# A minibinder against an Aureivirga ABC transporter ATPase

The surface covered by this 94-residue minibinder combined an aliphatic helical stretch, a patch of methionine and aromatic side chains, and scattered charges. It belonged to an ABC transporter ATPase from Aureivirga, possibly a single domain of that protein. All structures and binding effects described here came from prediction, and none from an experiment.

Target: MIVNFDQLEETSKVYIYPSKAKLFPETIEKIKEKAQEFLTDFSENECAFDIKYNRILIIAIDDETPLTVSDLDKLSMFILDLEKEFETSLLDKMNICFKQGQYLQMKEVKEFKELIKKKSVSKKTILLDNFVNSKYELDNFWEVPAEESWISHFFK

Starting binder, the initial parent sequence: SEEERQAAIERLLERLQEKVEEIEKEHPGTILLKYVKNKYKELKESGKLDPDGRAYTLMNLIHELSFAADAAGDPKIKEKVEELYREAREIMYL

Modelled complex:
């Protein structure tokens, strides 16, 4: 049952899908339509989606009744279908996602370390921690300074 | 040392593979596990990449495995996968 993202409890599980490719406005609208359609009948649990920074699809699912392996496969198949239709990567989280001004950047670990050497990023640079698992963590710990994240040792 | 971090990564890769196989026994053909296995093979075939890059890749694979472990509904498997994730995160600080 689809609801507004703000209606979900803080314990809801979140699934974060950063698009490797930039998404055009038309593509974003199509993704929203497909996510609406998919989540409407996906589960008895309350579900929501959001697209942040025109780049990151977030699906949240109330965790009162945990998803089964079959449910997880349906979700994974939906994401893979989006990847195929829109020619992007969503399951792959291998890039470091960070803010640079008003825009998101995505760089491999090696490239990010080069940006540190060039002083294009710093320990104050805001990272997106795409390993958050709950709405509580998304709300409080998704966007954090690099010095407060798993990559803090790159600056020591 | 770089050698110590690579050895720790290899040990965690073996434990990751064991947990994937454990879940697959009861849930064969799981799409997410197939994805994890494909990425795992890529990591092994890449040779000795930068230890930070390998550790980050490992964190990603364990995180994806955690969704499958949660869905499988076995608390012991879930606990072990959470331990793997914490250990992978600690490798980033070696």
């Amino acid at each position: 049952m689809i609801v507004n993202f703000d209606q979900l409890e803080e314990t809801s599980k979140v699934y974060i899908y950063p698009s490797k490719a930039k998404l055009f406005p038309e593509t974003i609208e199509k993704i929203k339509e497909k996510a609406q359609e998919f989540l409407t009948d996906f589960s008895e649990n309350e579900c929501a989606f959001d697209i942040k920074y025109n780049r990151i699809l977030i699906i949240a699912i109330d965790d009162e009744t945990p998803l089964t392996v079959s449910d997880l496969d349906k979700l994974s198949m939906f994401i893979l279908d989006l990847e195929k239709e829109f020619e992007t990567s969503l399951l792959d989280k291998m890039n470091i996602c960070f803010k640079q001004g008003q825009y998101l950047q995505m760089k491999e670990v090696k490239e990010f370390k080069e940006l540190i050497k060039k002083k294009s990023v710093s320990k104050k640079t805001i990272l997106l921690d795409n390993f958050v698992n709950s709405k509580y963590e998304l709300d409080n710990f998704w966007e954090v300074p690099a010095e407060e994240s798993w990559i803090s040792h790159f600056f020591k | 040392s770089e050698e110590e971090r690579q050895a720790a990564i290899e040990r965690l890769l073996e434990r990751l593979q064991e947990k994937v196989e454990e879940i697959e026994k009861e849930h064969p053909g799981t799409i997410l596990l197939k994805y994890v296995k494909n990425k795992y093979k890529e990591l092994k075939e890449s040779g000795k990449l930068d230890p930070d890059g390998r550790a980050y890749t490992l964190m990603n694979l364990i995180h994806e495995l955690s969704f499958a472990a949660d869905a499988a509904g076995d608390p012991k498997i879930k606990e072990k996968v959470e331990e793997l994730y914490r250990e992978a995160r600690e490798i980033m600080y070696l």

## The methionine and aromatic patch

The first mutant was Y56R/R89E/Y93R. Binder Tyr56, in helix 3, had rested against target Met94, Val109, Phe131 and Trp150 and hydrogen-bonded to the backbone of Lys93 and Asn95. In helix 4, Arg89 and Tyr93 had only grazed the region around target Trp150. The mutant underperformed in silico. Arg56 kept the packing but lost the Asn95 bond, and the other two positions made no lasting contact. A charge in this greasy patch may have been costly, though the edits could not be separated.

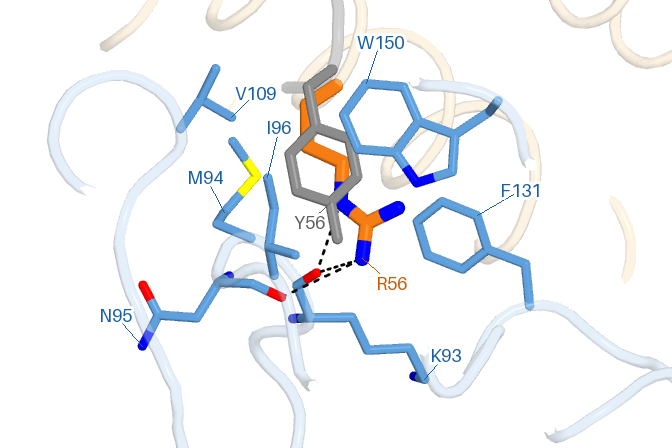
Y56R among target Met94, Val109, Phe131 and Trp150, with the old side chain gray, the new one orange and target residues blue. In every panel, a dashed line is a polar contact in that particular model; the text counts only contacts that most of the models share.

Y56A removed the same ring and its hydroxyl, and the modelled interaction got weaker. Ala56 reached only target Trp150, while binder Asn60 lost its bond to the target Lys93 backbone. A methyl group was probably too small to fill the site.

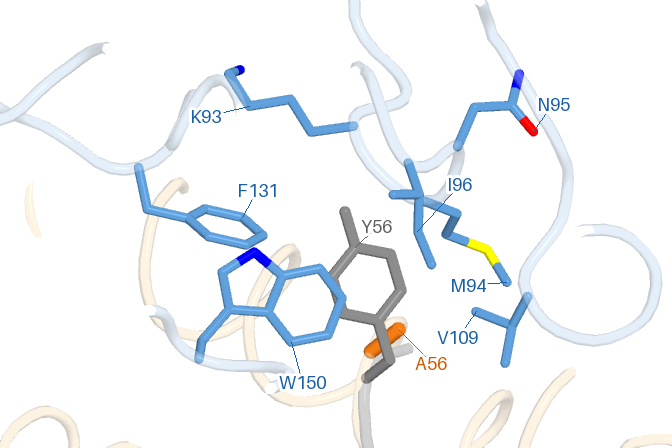
Y56A with target Met94, Val109, Phe131 and Trp150.

Next door, T57L replaced a threonine lying against target Met94. The edit was predicted to be tolerated. Leucine touched the same residue with no evident gain from its extra carbon, so the parent sequence stayed.

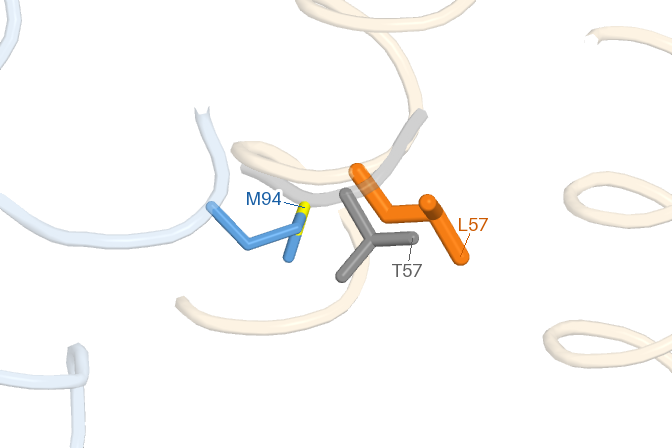
T57L beside target Met94.

Y56R was then tried alone, again replacing the ring at the center of the patch. It was a poorer predicted binder. Arginine made three backbone hydrogen bonds, to target Lys93, Met94 and Asn95, but lost Val109. Those bonds apparently did not pay for placing a charge among nonpolar side chains.

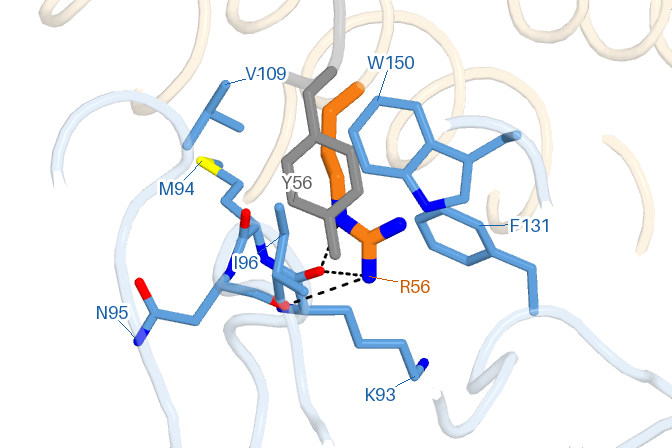
Y56R with target Lys93, Met94, Asn95, Val109, Phe131 and Trp150.

## The charged borders

In L32M/N60R/E64S, binder Leu32 had touched target Leu72, Asn60 had lain against Lys93, Met94 and Phe131, and Glu64 had formed a salt bridge with Lys93. The combination was predicted to be damaging. Met32 made only glancing contacts, and Ser64 none that lasted. Arg60 added a bond to the target Asn130 backbone but sat close to Lys93. Trading an attraction to that lysine for a repulsion was a plausible cause.

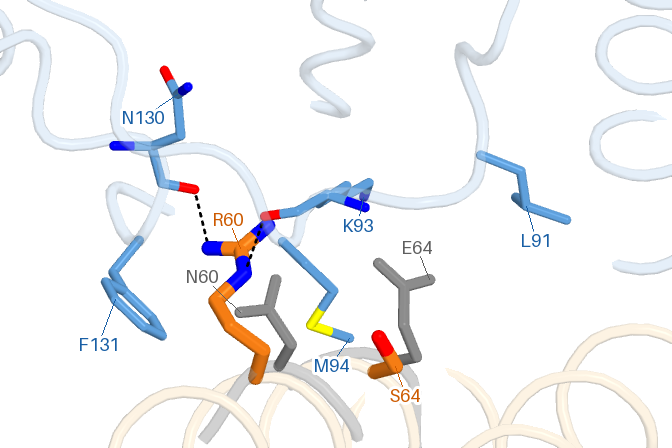
N60R and E64S near target Lys93, Met94, Asn130 and Phe131.

R5Q/D52Q/D70W replaced three charged binder residues. Arg5 had brushed target His153, Asp52 had paired with Lys113 while touching His153 and Phe154, and Asp70 had paired with Lys13. This mutant underperformed badly in silico. The binder could no longer be placed reliably, so its contacts could not be read. Removing two salt bridges and adding a bulky tryptophan may both have contributed.

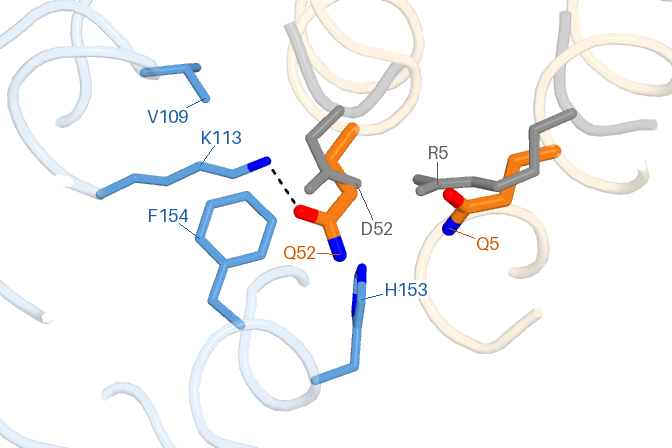
D52Q and R5Q with target Lys113, His153 and Phe154.

D50P changed a loop aspartate that also formed a salt bridge with target Lys113. The modelled interaction weakened. Pro50 had no persistent partner, and either the missing charge or proline's constraint on the loop could have been responsible.

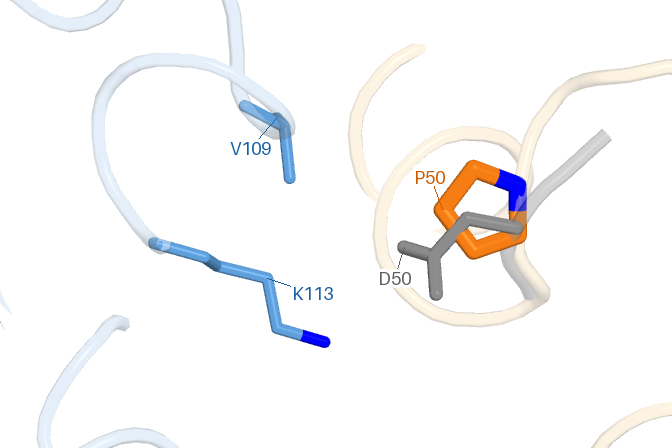
D50P near target Val109 and Lys113.

## Helix 4 and the target's aliphatic stretch

Binder Met92, edited in M92Q, had covered target Trp150 and Phe154, with a backbone bond to His153. Predicted binding was essentially unchanged, and the edit was not kept. Glutamine retained Trp150 and the bond but lost Phe154, suggesting that this contact mattered little.

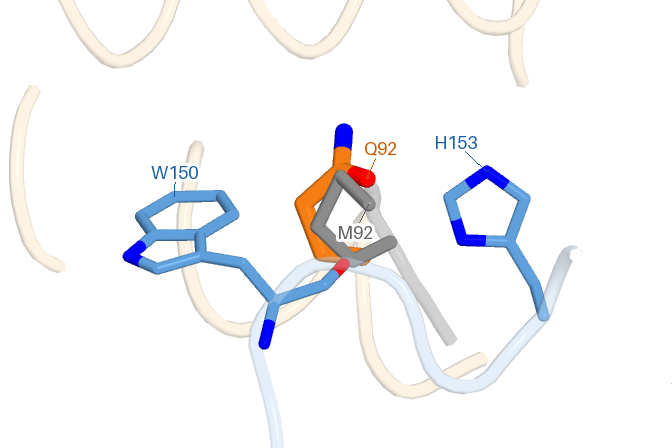
M92Q with target Trp150 and His153, the old binder superposed on the new pose.

A71I enlarged a helix 3 alanine nestled against target Thr68, Val69 and Leu72. The result was a far poorer predicted binder. Isoleucine kept all three neighbors and added Leu67, so lost contacts did not explain it. More likely, a bulky branched side chain crowded a spot where the helix approached the target closely.

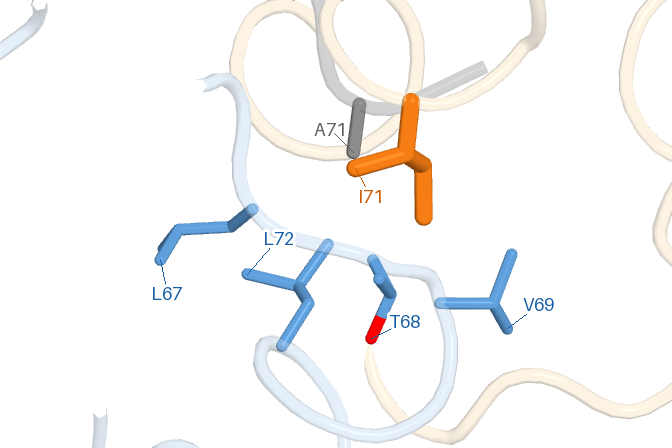
A71I against target Leu67, Thr68, Val69 and Leu72.

T30L altered a binder loop threonine resting on target Val69. It outperformed the parent sequence in silico and took its place. Leu30 touched the same valine, and binder Phe67 gained contact with target Lys13. A wholly nonpolar side chain probably suited the valine better than one bearing a hydroxyl.

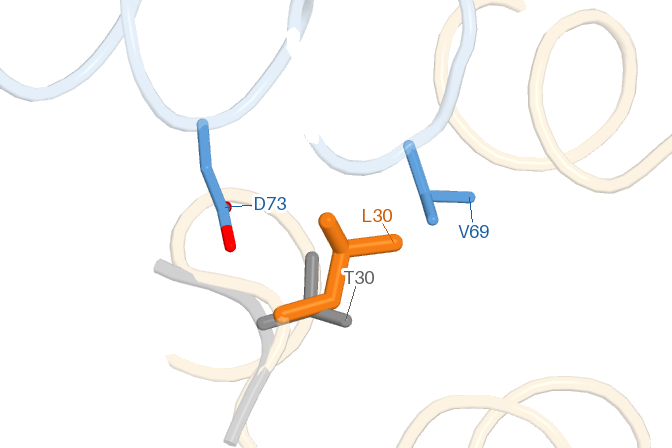
T30L beside target Val69 and Asp73.

## The rim of the interface

On this background, D70S removed the carboxylate paired with target Lys13. The edit was predicted to be tolerated, but was not carried forward. Ser70 hydrogen-bonded to the lysine, so a neutral polar partner seemed sufficient.

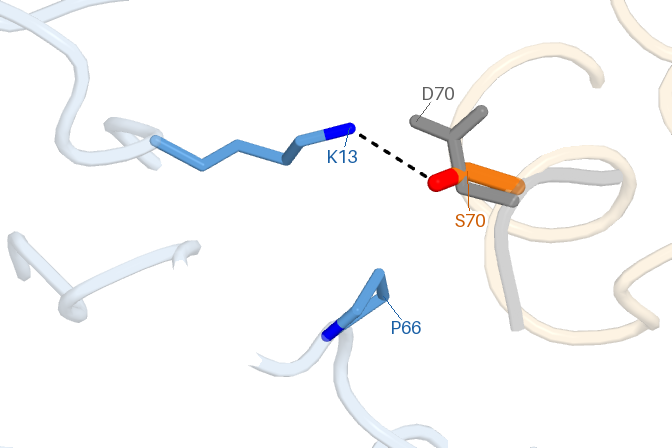
D70S with target Lys13 and Pro66.

L94M changed the binder's C-terminal leucine, which only skimmed target His153. The modelled interaction got stronger, and this became the parent sequence. The methionine was just as peripheral. Elsewhere, binder Tyr56 gained packing with target Asn95 and Met92 with Phe131, but the contacts offered no clear explanation.

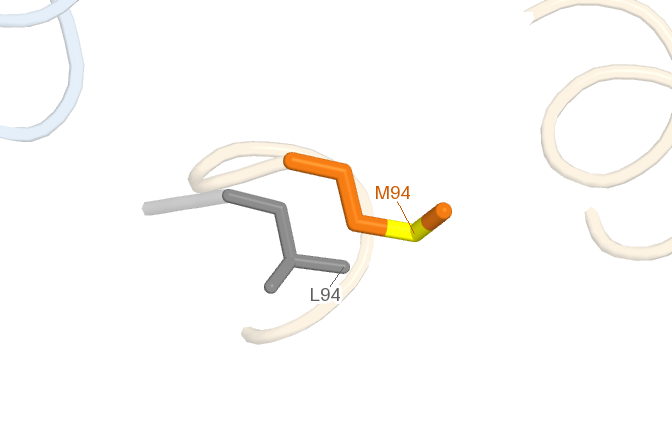
L94M, with no target residue near enough to be drawn.

## Around target Phe131 and Trp150

Y56L/N60H/Y85T edited three binder positions. Tyr56 had filled the nonpolar patch and bonded to the backbone beside it, Asn60 had lain against target Lys93, Met94 and Phe131, and Tyr85 had hydrogen-bonded to Asn133 and the Phe131 backbone. This was a better predicted binder, and all three edits were kept.

Leu56 touched target Met94, Val109, Phe131 and Trp150 without any hydrogen bonds. His60 preserved the asparagine's contacts, including a bond to the Lys93 backbone, and added target Asp92. Thr85 made no stable contact, while binder Arg89 took up a bond to the Phe131 backbone. No single edit could be credited, but alongside the alanine and arginine results, this suggested that position 56 needed uncharged bulk more than tyrosine itself.

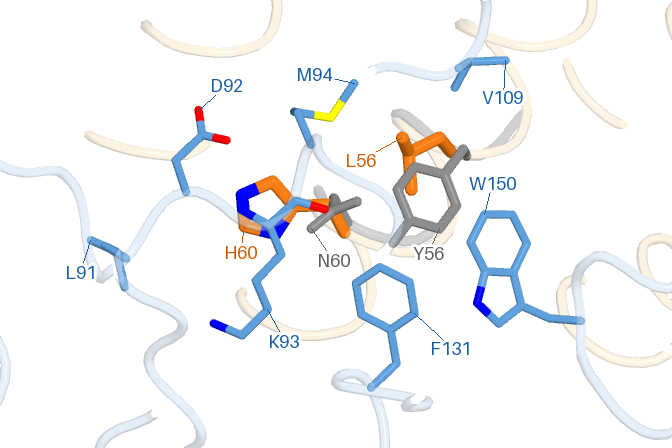
Y56L and N60H with target Asp92, Lys93, Met94, Val109, Phe131 and Trp150.

M92L revisited binder Met92, which by then lay against target Trp150 alone. The mutant performed on a par with the parent sequence in silico and was set aside. Leucine held the same contact, as glutamine had, pointing to a permissive position.

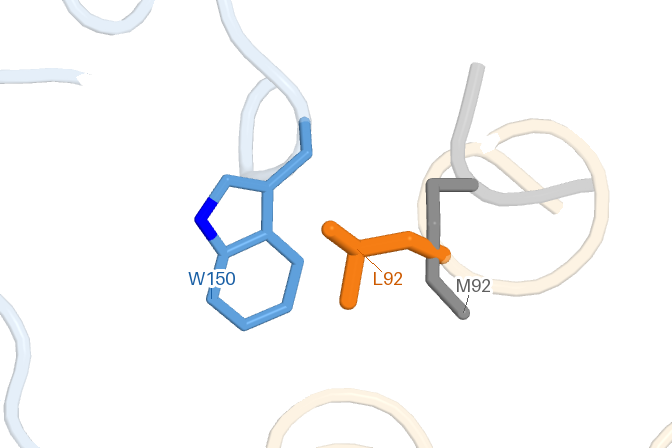
M92L against target Trp150.

## Helix 2 and the approach to helix 3

K48P replaced a binder loop lysine that formed a salt bridge with target Glu108. It was predicted to be tolerated and was not retained. Proline made no lasting contact, so that ion pair appeared dispensable.

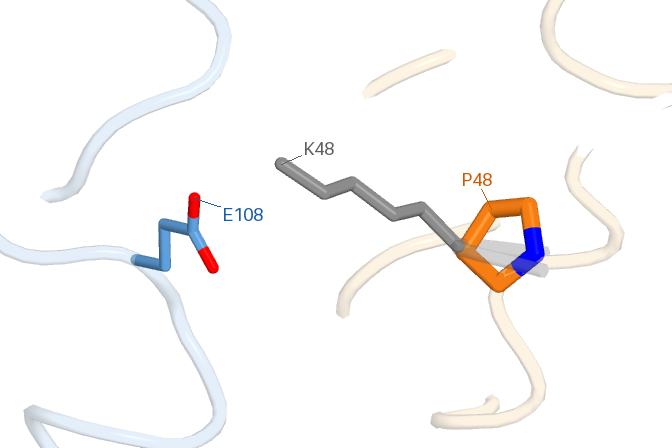
K48P near target Glu108.

Y35K swapped out a helix 2 tyrosine lying on target Leu91. Here the modelled interaction became weaker. Lysine reached both Leu80 and Leu91, while binder Phe67 lost target Leu72 and Arg89 lost its salt bridge to Asp129. A flexible, charged chain was presumably poorer cover for leucines than a ring.

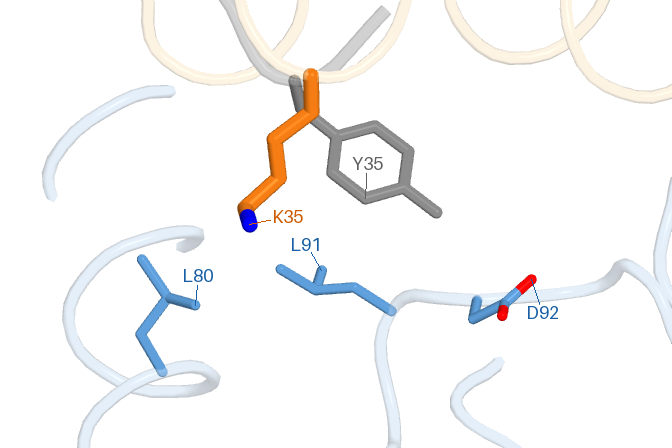
Y35K with target Leu80, Leu91 and Asp92.

K48L put a hydrophobic residue in place of the lysine paired with target Glu108. Predicted binding hardly moved, and the parent sequence stood. Leucine found no regular partner, again implying that the bridge contributed little.

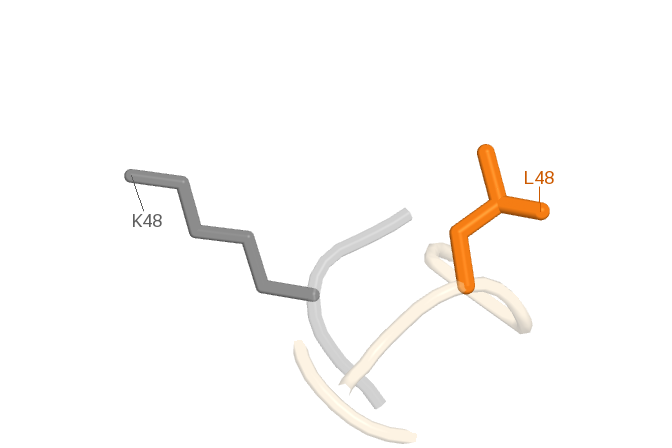
K48L, with the old binder superposed on the new pose and no target residue close enough to show.

G53M added a side chain in helix 3 where glycine had scarcely reached target Met94. It neither outperformed nor underperformed in silico, and was not adopted. Met53 lay against target Met94 and Val109, so there seemed to be room here but little reward for filling it.

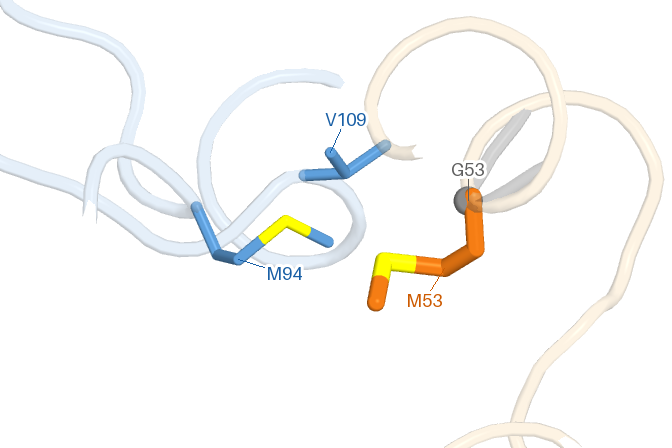
G53M with target Met94 and Val109.

## The whole interface

The best design carried T30L, Y56L, N60H, Y85T and L94M. It was a far better predicted binder than the start, with a confidently modelled interface.

Final sequence: SEEERQAAIERLLERLQEKVEEIEKEHPGLILLKYVKNKYKELKESGKLDPDGRALTLMHLIHELSFAADAAGDPKIKEKVEELTREAREIMYM

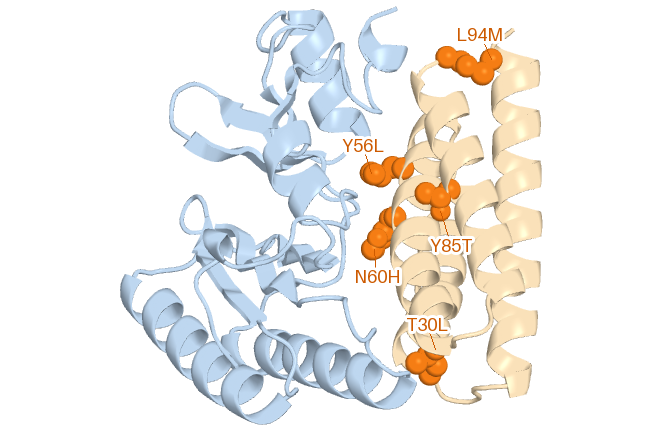
The final complex, with the target pale blue, the binder pale orange and side chains that differ from the start as orange spheres.

The predictions favored nonpolar cover for two target regions. Over the Met94, Val109, Phe131 and Trp150 patch, binder position 56 did best with a sizeable uncharged residue, supported by Met59, His60 and His63. Along target Val69, Leu72 and Leu91, the preferred binder residues were leucine at 30, tyrosine at 35 and a small alanine at 71.

Among the charges, the predictions favored keeping binder Asp50 and Asp52 near target Lys113, and Glu64 near Lys93, although the edits at 52 and 64 were only tested in combinations. Binder positions 48, 53, 57 and 92 accepted the substitutions tried, and 70 accepted serine. The changes to avoid, by these models, were arginine or alanine at 56, lysine at 35, proline at 50, probably a positive charge beside target Lys93, and above all isoleucine's bulk at 71.